Researcher: The target is a DNA-binding helix-turn-helix protein from Rothia.

Target sequence: MENGSAHKDWEHEFGASVAIFSALAHPLRLAIAHHLVERPHSVSELHSCLGISQPLASHHLRILREAHVIEGQQQGRATIYSLKDHHISHIVTDVHAHTKEQS

Starting minibinder: SWSEREIKEALSYIAYLTDYAYEYFVVGGKSSGEAEKLKKAIAAKIVELALAVKKNTSDPMTLEDANNDLALADEILNS

Predicted starting complex, target first:
């Protein structure tokens, strides 16, 4: 009988989901995800529209990519990023809408 | 030489250190004697790990990630 079994089962079951929320728990990463709701973007477009350096944008994109929030596709010399699927799109859209309704 | 897993773990640790350092020192603007020492220590660790990653891989994407980490460590140091 394992007293910690239920706790271990929860981490196993929700670990990937927690990683997604952890990756989104940053204002610049939410801003990036919000832009990607509208359409796919390159790192060049994102760093310019967010007013941050390209290394910083690339850093945040890597965190989002590793958490499976976004995916990249090579198009010519640039990688074009998009949200992984419609589930991510809904999460990002709904949390933003929720906070706007409370302001 | 490092395994692929060790490389990924190093890159993940760099990402964690970078998030912390950038948020605390650049965005938050923390600048005391202790804060400056910690900033330099974190940036030095990022550089150490990024250079070790470069030494242990030939994968172009991993090399680009490590070079990006070096550039960002420099941004943190110059904040």
């Amino acid at each position: 009988m394992e007293n910690g079994s239920a706790h271990k089962d929860w981490e196993h079951e929700f670990g990937a989901s927690v990683a997604i929320f952890s990756a989104l728990a940053h204002p610049l990463r939410l801003a990036i995800a919000h832009h990607l709701v509208e359409r796919p973007h390159s790192v060049s477009e994102l760093h310019s529209c967010l007013g941050i350096s390209q290394p910083l944008a690339s850093h945040h994109l890597r965190i989002l990519r590793e958490a499976h929030v976004i995916e990249g596709q090579q198009q010519g010399r640039a990688t074009i990023y998009s949200l992984k699927d419609h589930h991510i799109s809904h999460i990002v859209t709904d949390v933003h809408a929720h906070t706007k309704e409370q302001s | 030489s490092w395994s692929e897993r060790e490389i990924k773990e190093a890159l993940s640790y760099i990402a964690y250190l970078t998030d912390y350092a950038y948020e605390y020192f650049v965005v938050g603007g923390k600048s005391s004697g202790e804060a400056e020492k910690l900033k330099k220590a974190i940036a030095a660790k990022i550089v150490e790990l990024a250079l070790a990653v470069k030494k242990n891989t030939s994968d172009p994407m991993t090399l680009e990630d490590a070079n990006n980490d070096l550039a960002l460590a420099d941004e943190i140091l110059n904040s």

Modeller: All structures and effects on binding here are computed from a model's assessment of the interface, not measured.

Researcher: The first trial is L11R/A71L. The binder's L11, on helix 1, grazes target R62, and its A71, on helix 3, rests against target P55.

Modeller: Predicted affinity increases, and this becomes the parent sequence. R11 forms a salt bridge with target E66 and a backbone hydrogen bond with target R62, despite nearby positive charges, while binder D65 loses its own backbone bond there. L71 may cover the proline more fully, but either mutation could be responsible.

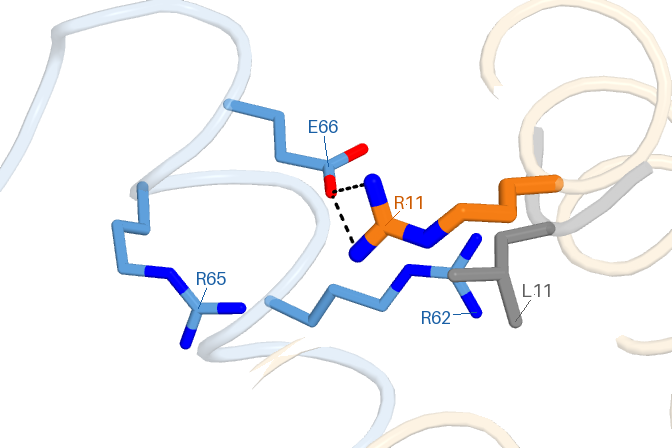
L11R beside target R62, R65 and E66, with the old side chain gray, the new one orange and target residues blue. Dashes in these pictures mark polar contacts in a single prediction; the discussion ignores those that don't recur across predictions.

Researcher: What about D69E/E75Q on helix 3? D69 pairs with target R62, and E75 hydrogen-bonds to target S53.

Modeller: The design is predicted to bind worse. E69 keeps the salt bridge, but Q75 loses the hydrogen bond, suggesting that the serine prefers a charged acceptor.

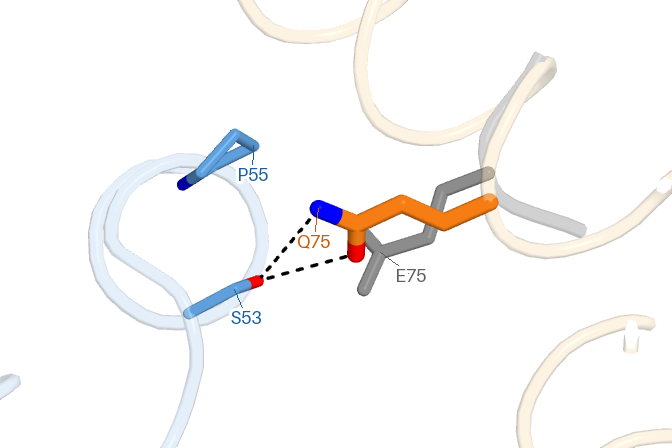
E75Q near target S53 and P55.

Researcher: And N68E/L71R? Both original residues touch target P55, and N68 hydrogen-bonds to its backbone.

Modeller: Predicted affinity decreases. E68 lies against target S58 and cannot donate that hydrogen bond, a possible cause. R71 still meets the proline, while binder R11 loses its hold on target R62.

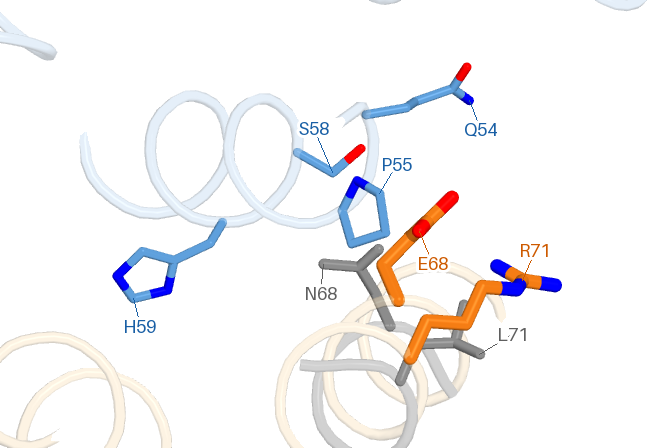
N68E/L71R with target P55, S58 and H59.

Researcher: Next is S12E/T18Q/L72I. On helix 1, S12 brushes target R62 and T18 contacts target H59. On helix 3, L72 spans target P55, L56 and H59.

Modeller: Predicted affinity decreases sharply. Q18 gains a hydrogen bond to target H59, but I72 no longer reaches that histidine, E12 has no stable partner, and binder A15 leaves target I63. Poorer nonpolar packing may outweigh the new bond.

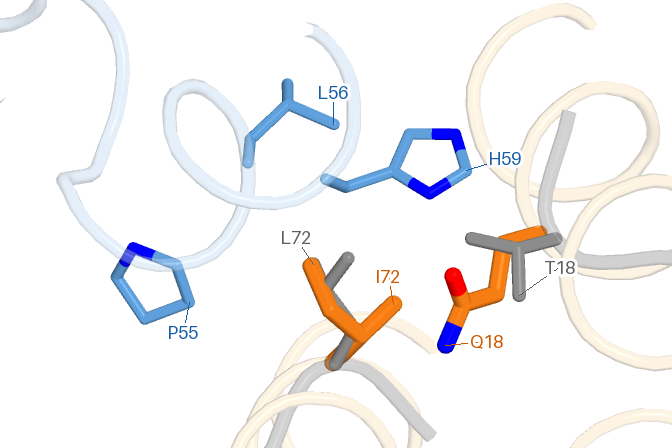
T18Q/L72I around target P55, L56 and H59.

Researcher: What does R11F/D65E do? R11 pairs with target E66, helix 3's D65 pairs with target R65, and both lean on target R62.

Modeller: Predicted binding is about the same, so the parent sequence stays. F11 lies against target R62, and E65 keeps its salt bridge. Reduced charge repulsion may offset the lost contacts.

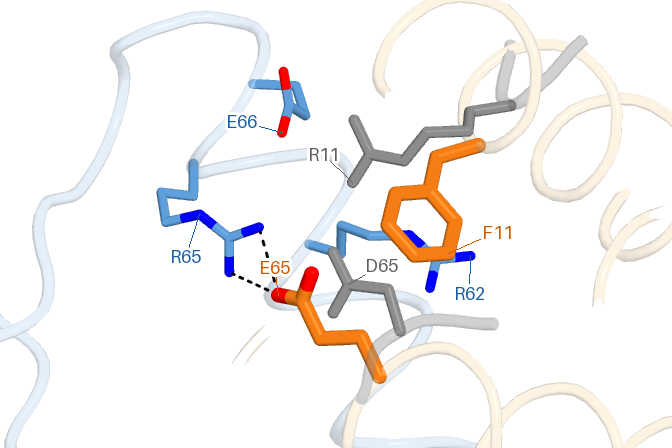
R11F/D65E beside target R62, R65 and E66.

Researcher: And I14K, at a helix 1 position with no consistent target contact?

Modeller: It is predicted to bind worse. Lysine finds no partner either, so the contacts don't explain this.

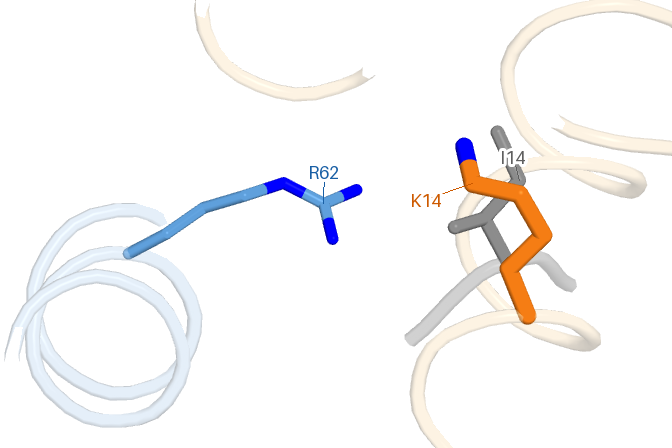
I14K with target R62.

Researcher: N68M replaces the asparagine bonded to the backbone of target P55. What happens?

Modeller: Predicted affinity increases, and N68M joins the parent sequence. Methionine gives up the hydrogen bond but lies across target P55 and S58, so broader packing probably compensates.

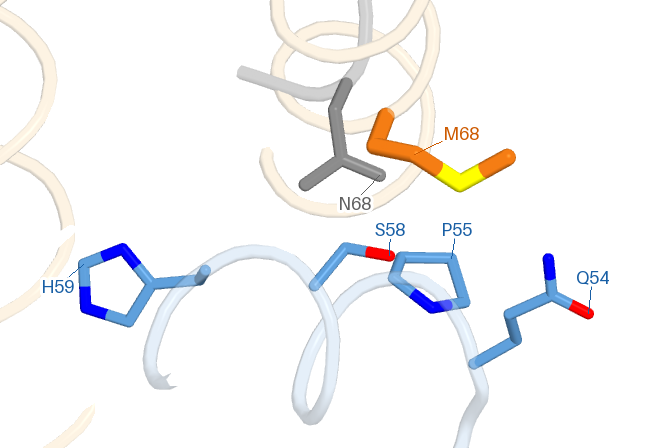
N68M near target P55 and S58.

Researcher: How about A15D/T18I on helix 1? A15 touches target I63, and T18 touches target H59.

Modeller: This pair is predicted to bind worse. D15 adds a salt bridge to target R62 and a hydrogen bond to target H59, which I18 also contacts. These contacts offer no clear reason for the decline.

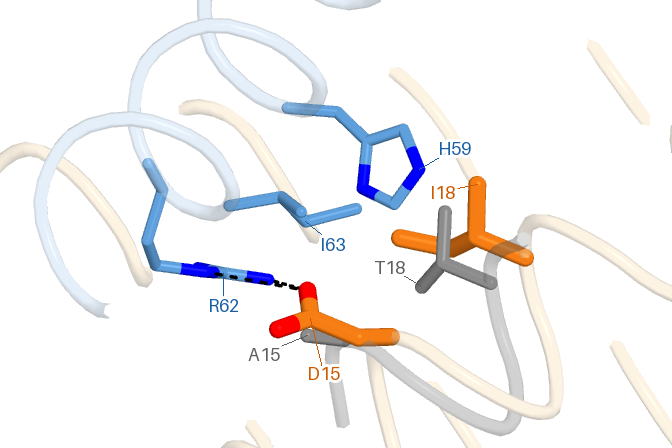
A15D/T18I with target H59, R62 and I63.

Researcher: Then R11K/D65H/E75D, where the old residues engage target E66, R65 and S53, respectively?

Modeller: Predicted affinity decreases greatly, and the binder cannot be placed reliably. Removing one acid and shortening another might weaken separate anchors at once.

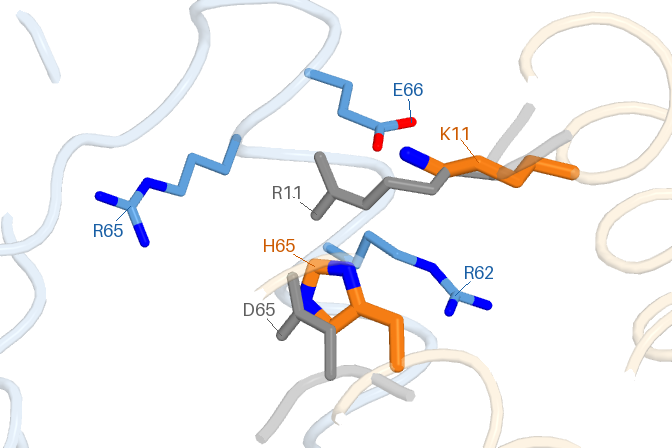
R11K/D65H near target R62, R65 and E66.

Researcher: What of T18Q/D19S/E23L on helix 1? T18 touches target H59, D19 bonds to target R29 and H59, and E23 skims target H26.

Modeller: It is predicted to bind far worse, with no dependable arrangement of the complex. Losing the D19 carboxylate is a plausible cause, though the trial doesn't isolate it.

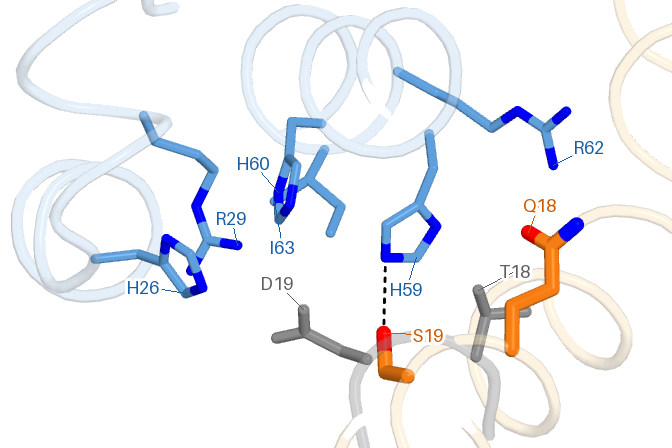
T18Q/D19S among target H26, R29 and H59.

Researcher: A15D/M68N changes the alanine against target I63 and the methionine against target P55 and S58. How does it fare?

Modeller: Predicted affinity is essentially unchanged, and the parent sequence stands. D15 pairs with target R62 and N68 regains its backbone hydrogen bond, but binder R11 loses its bridge to target E66. The gains and losses may cancel.

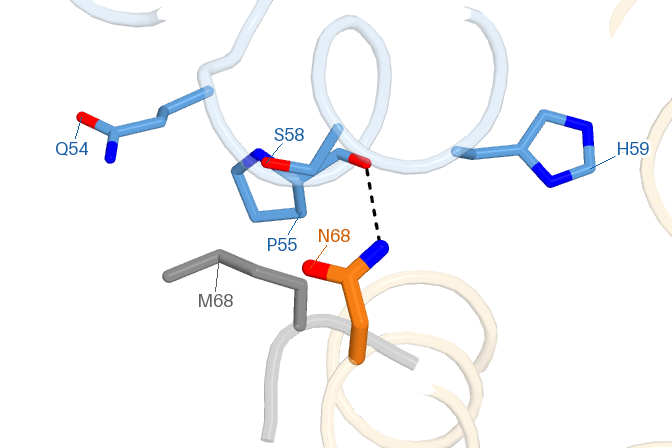
M68N beside target P55 and S58.

Researcher: And L72A, at the leucine spanning target P55, L56 and H59?

Modeller: Predicted affinity decreases. Alanine hardly reaches the proline, binder M68 loses contact with it, and binder D19 loses its bridge to target R29. Leucine's bulk seems to seat the surrounding interface.

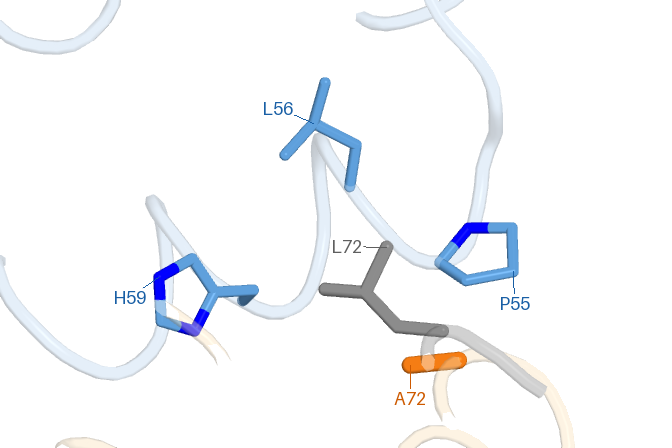
L72A with target P55, L56 and H59.

Researcher: What about T18E/D65W/E75Y? T18 meets target H59, D65 meets target R62 and R65, and E75 bonds to target S53.

Modeller: A large decrease in predicted affinity follows, and the placement is too uncertain to assign contacts. Bulky aromatics may be poor substitutes for acids that have polar partners.

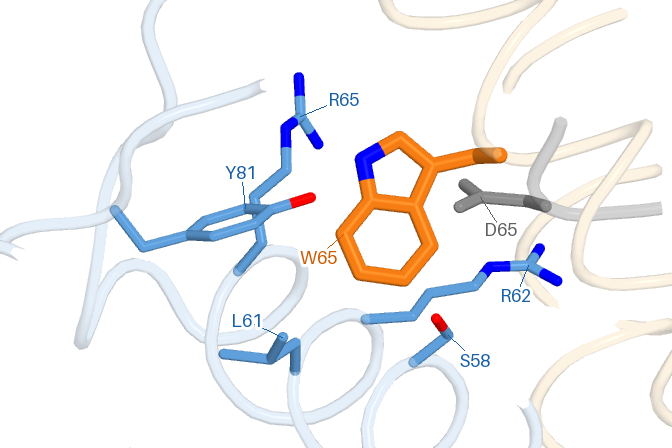
D65W near target L61, R62 and R65.

Researcher: And R11W/E23R/E75F? R11 pairs with target E66, E23 grazes target H26, and E75 bonds to target S53.

Modeller: That design is predicted to bind much worse. W11 rests on target R62 and E66, and binder K8 picks up the salt bridge, but R23 and F75 lack stable partners. Binder D19 also parts from target R29, so lost polar anchors may be the cause.

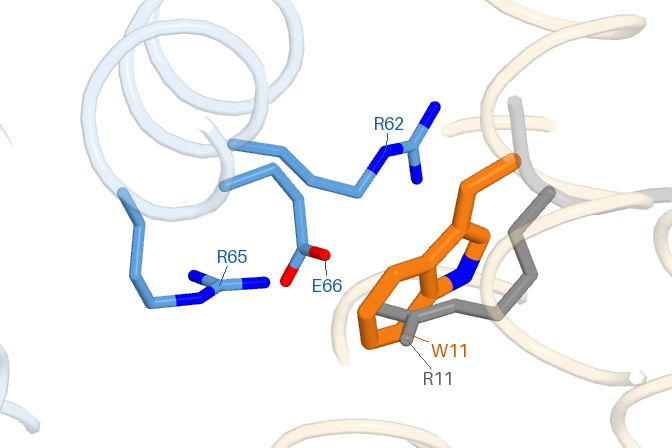
R11W beside target R62, R65 and E66.

Researcher: Next is A15D/T18I/M68N. A15 contacts target I63, T18 contacts target H59, and M68 covers target P55 and S58.

Modeller: Predicted affinity increases, and all three enter the parent sequence. D15 sits against target H59 and I63 and bridges to target R62. I18 meets the same histidine, N68 bonds to the backbone of target P55, and binder R11 loses its salt bridge.

A15D/M68N was neutral, so isoleucine appears to help here, perhaps by offering the histidine ring a more nonpolar surface. A15D/T18I was unfavorable with M68, so the preferred residue at binder position 68 seems to depend on helix 1, though the contacts don't show why.

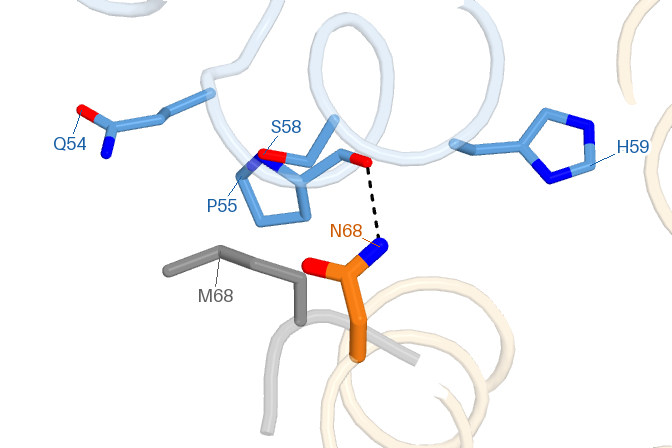
M68N with target P55, S58 and H59.

Researcher: How does R11K/D19G compare? R11 now sits near the positive charge of target R62, while D19 bonds to target R29 and H59.

Modeller: It is predicted to bind worse. K11 pairs with target E66, and binder D65 and D69 with target R62, but G19 holds nothing. Losing the aspartate's bonds, along with glycine's tendency to loosen helices, probably outweighs those gains.

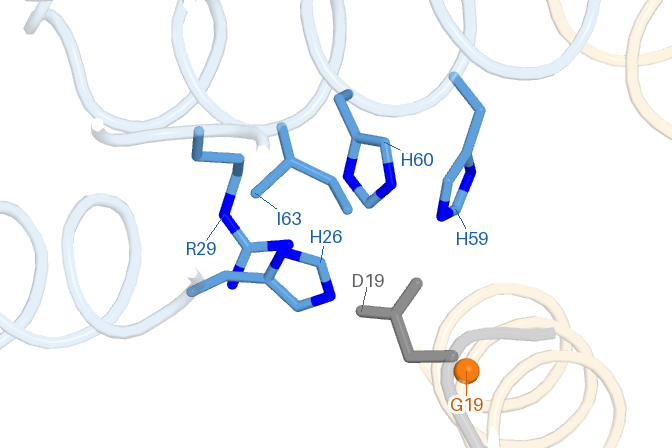
D19G near target R29 and H59.

Researcher: And I18H/Y22T on helix 1? I18 lies against target H59, and Y22 against target L56.

Modeller: Predicted affinity decreases steeply. H18 adds a hydrogen bond to target H59, but T22 scarcely reaches the leucine. The missing aromatic surface may matter, as may the more polar side chain at position 18.

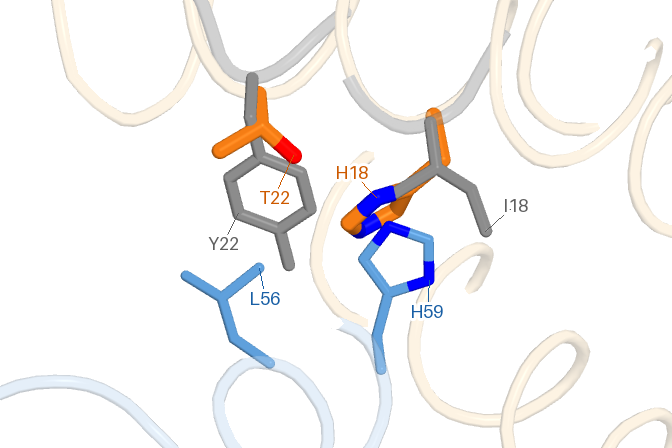
I18H/Y22T beside target L56 and H59.

Researcher: What about E36K on helix 2, where the glutamate has no lasting target contact?

Modeller: Predicted binding holds level, and the mutation isn't kept. Lysine also lies away from the target, probably explaining why the charge reversal is tolerated.

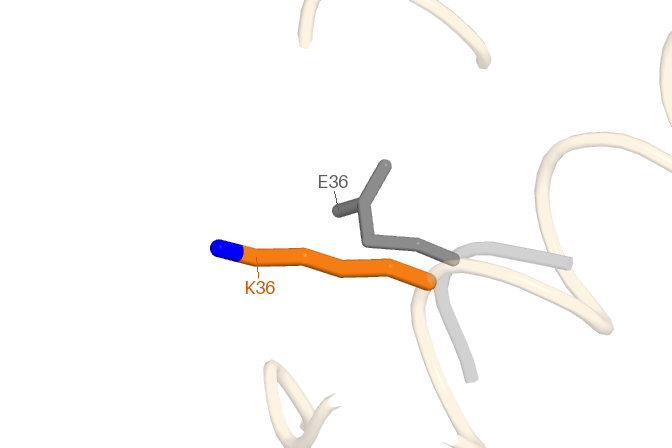
E36K, with no target residue close enough to draw.

Researcher: Which design is best overall?

Modeller: The one carrying L11R/A15D/T18I/A71L. It has a confidently modelled interface and is predicted to bind far better than the start.

Final sequence: SWSEREIKEARSYIDYLIDYAYEYFVVGGKSSGEAEKLKKAIAAKIVELALAVKKNTSDPMTLEDANNDLLLADEILNS

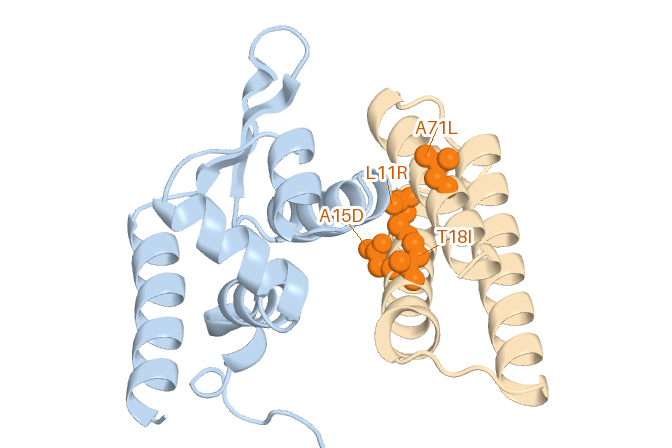
The final complex, with the target pale blue, the binder pale orange and side chains that differ from the start as orange spheres.

Researcher: What does this target want from a binder?

Modeller: The predictions favor nonpolar coverage of target P55, L56 and H59, supplied by binder I18 and Y22 on helix 1 and L71 and L72 on helix 3. Around that patch they favor acids: binder D15 for target R62, binder D19 for target R29 and H59, and binder E75 for target S53. With D15 and I18 present, binder position 68 does better as asparagine, a hydrogen-bond donor to the target backbone, than as methionine. Binder positions 11 and 65 appear to allow some variation.

The predictions argue against shrinking binder L72 to alanine or putting lysine at position 14. They also disfavor shrinking Y22, replacing D19 or E75, and placing larger polar residues at position 18, although that evidence comes from combined mutations.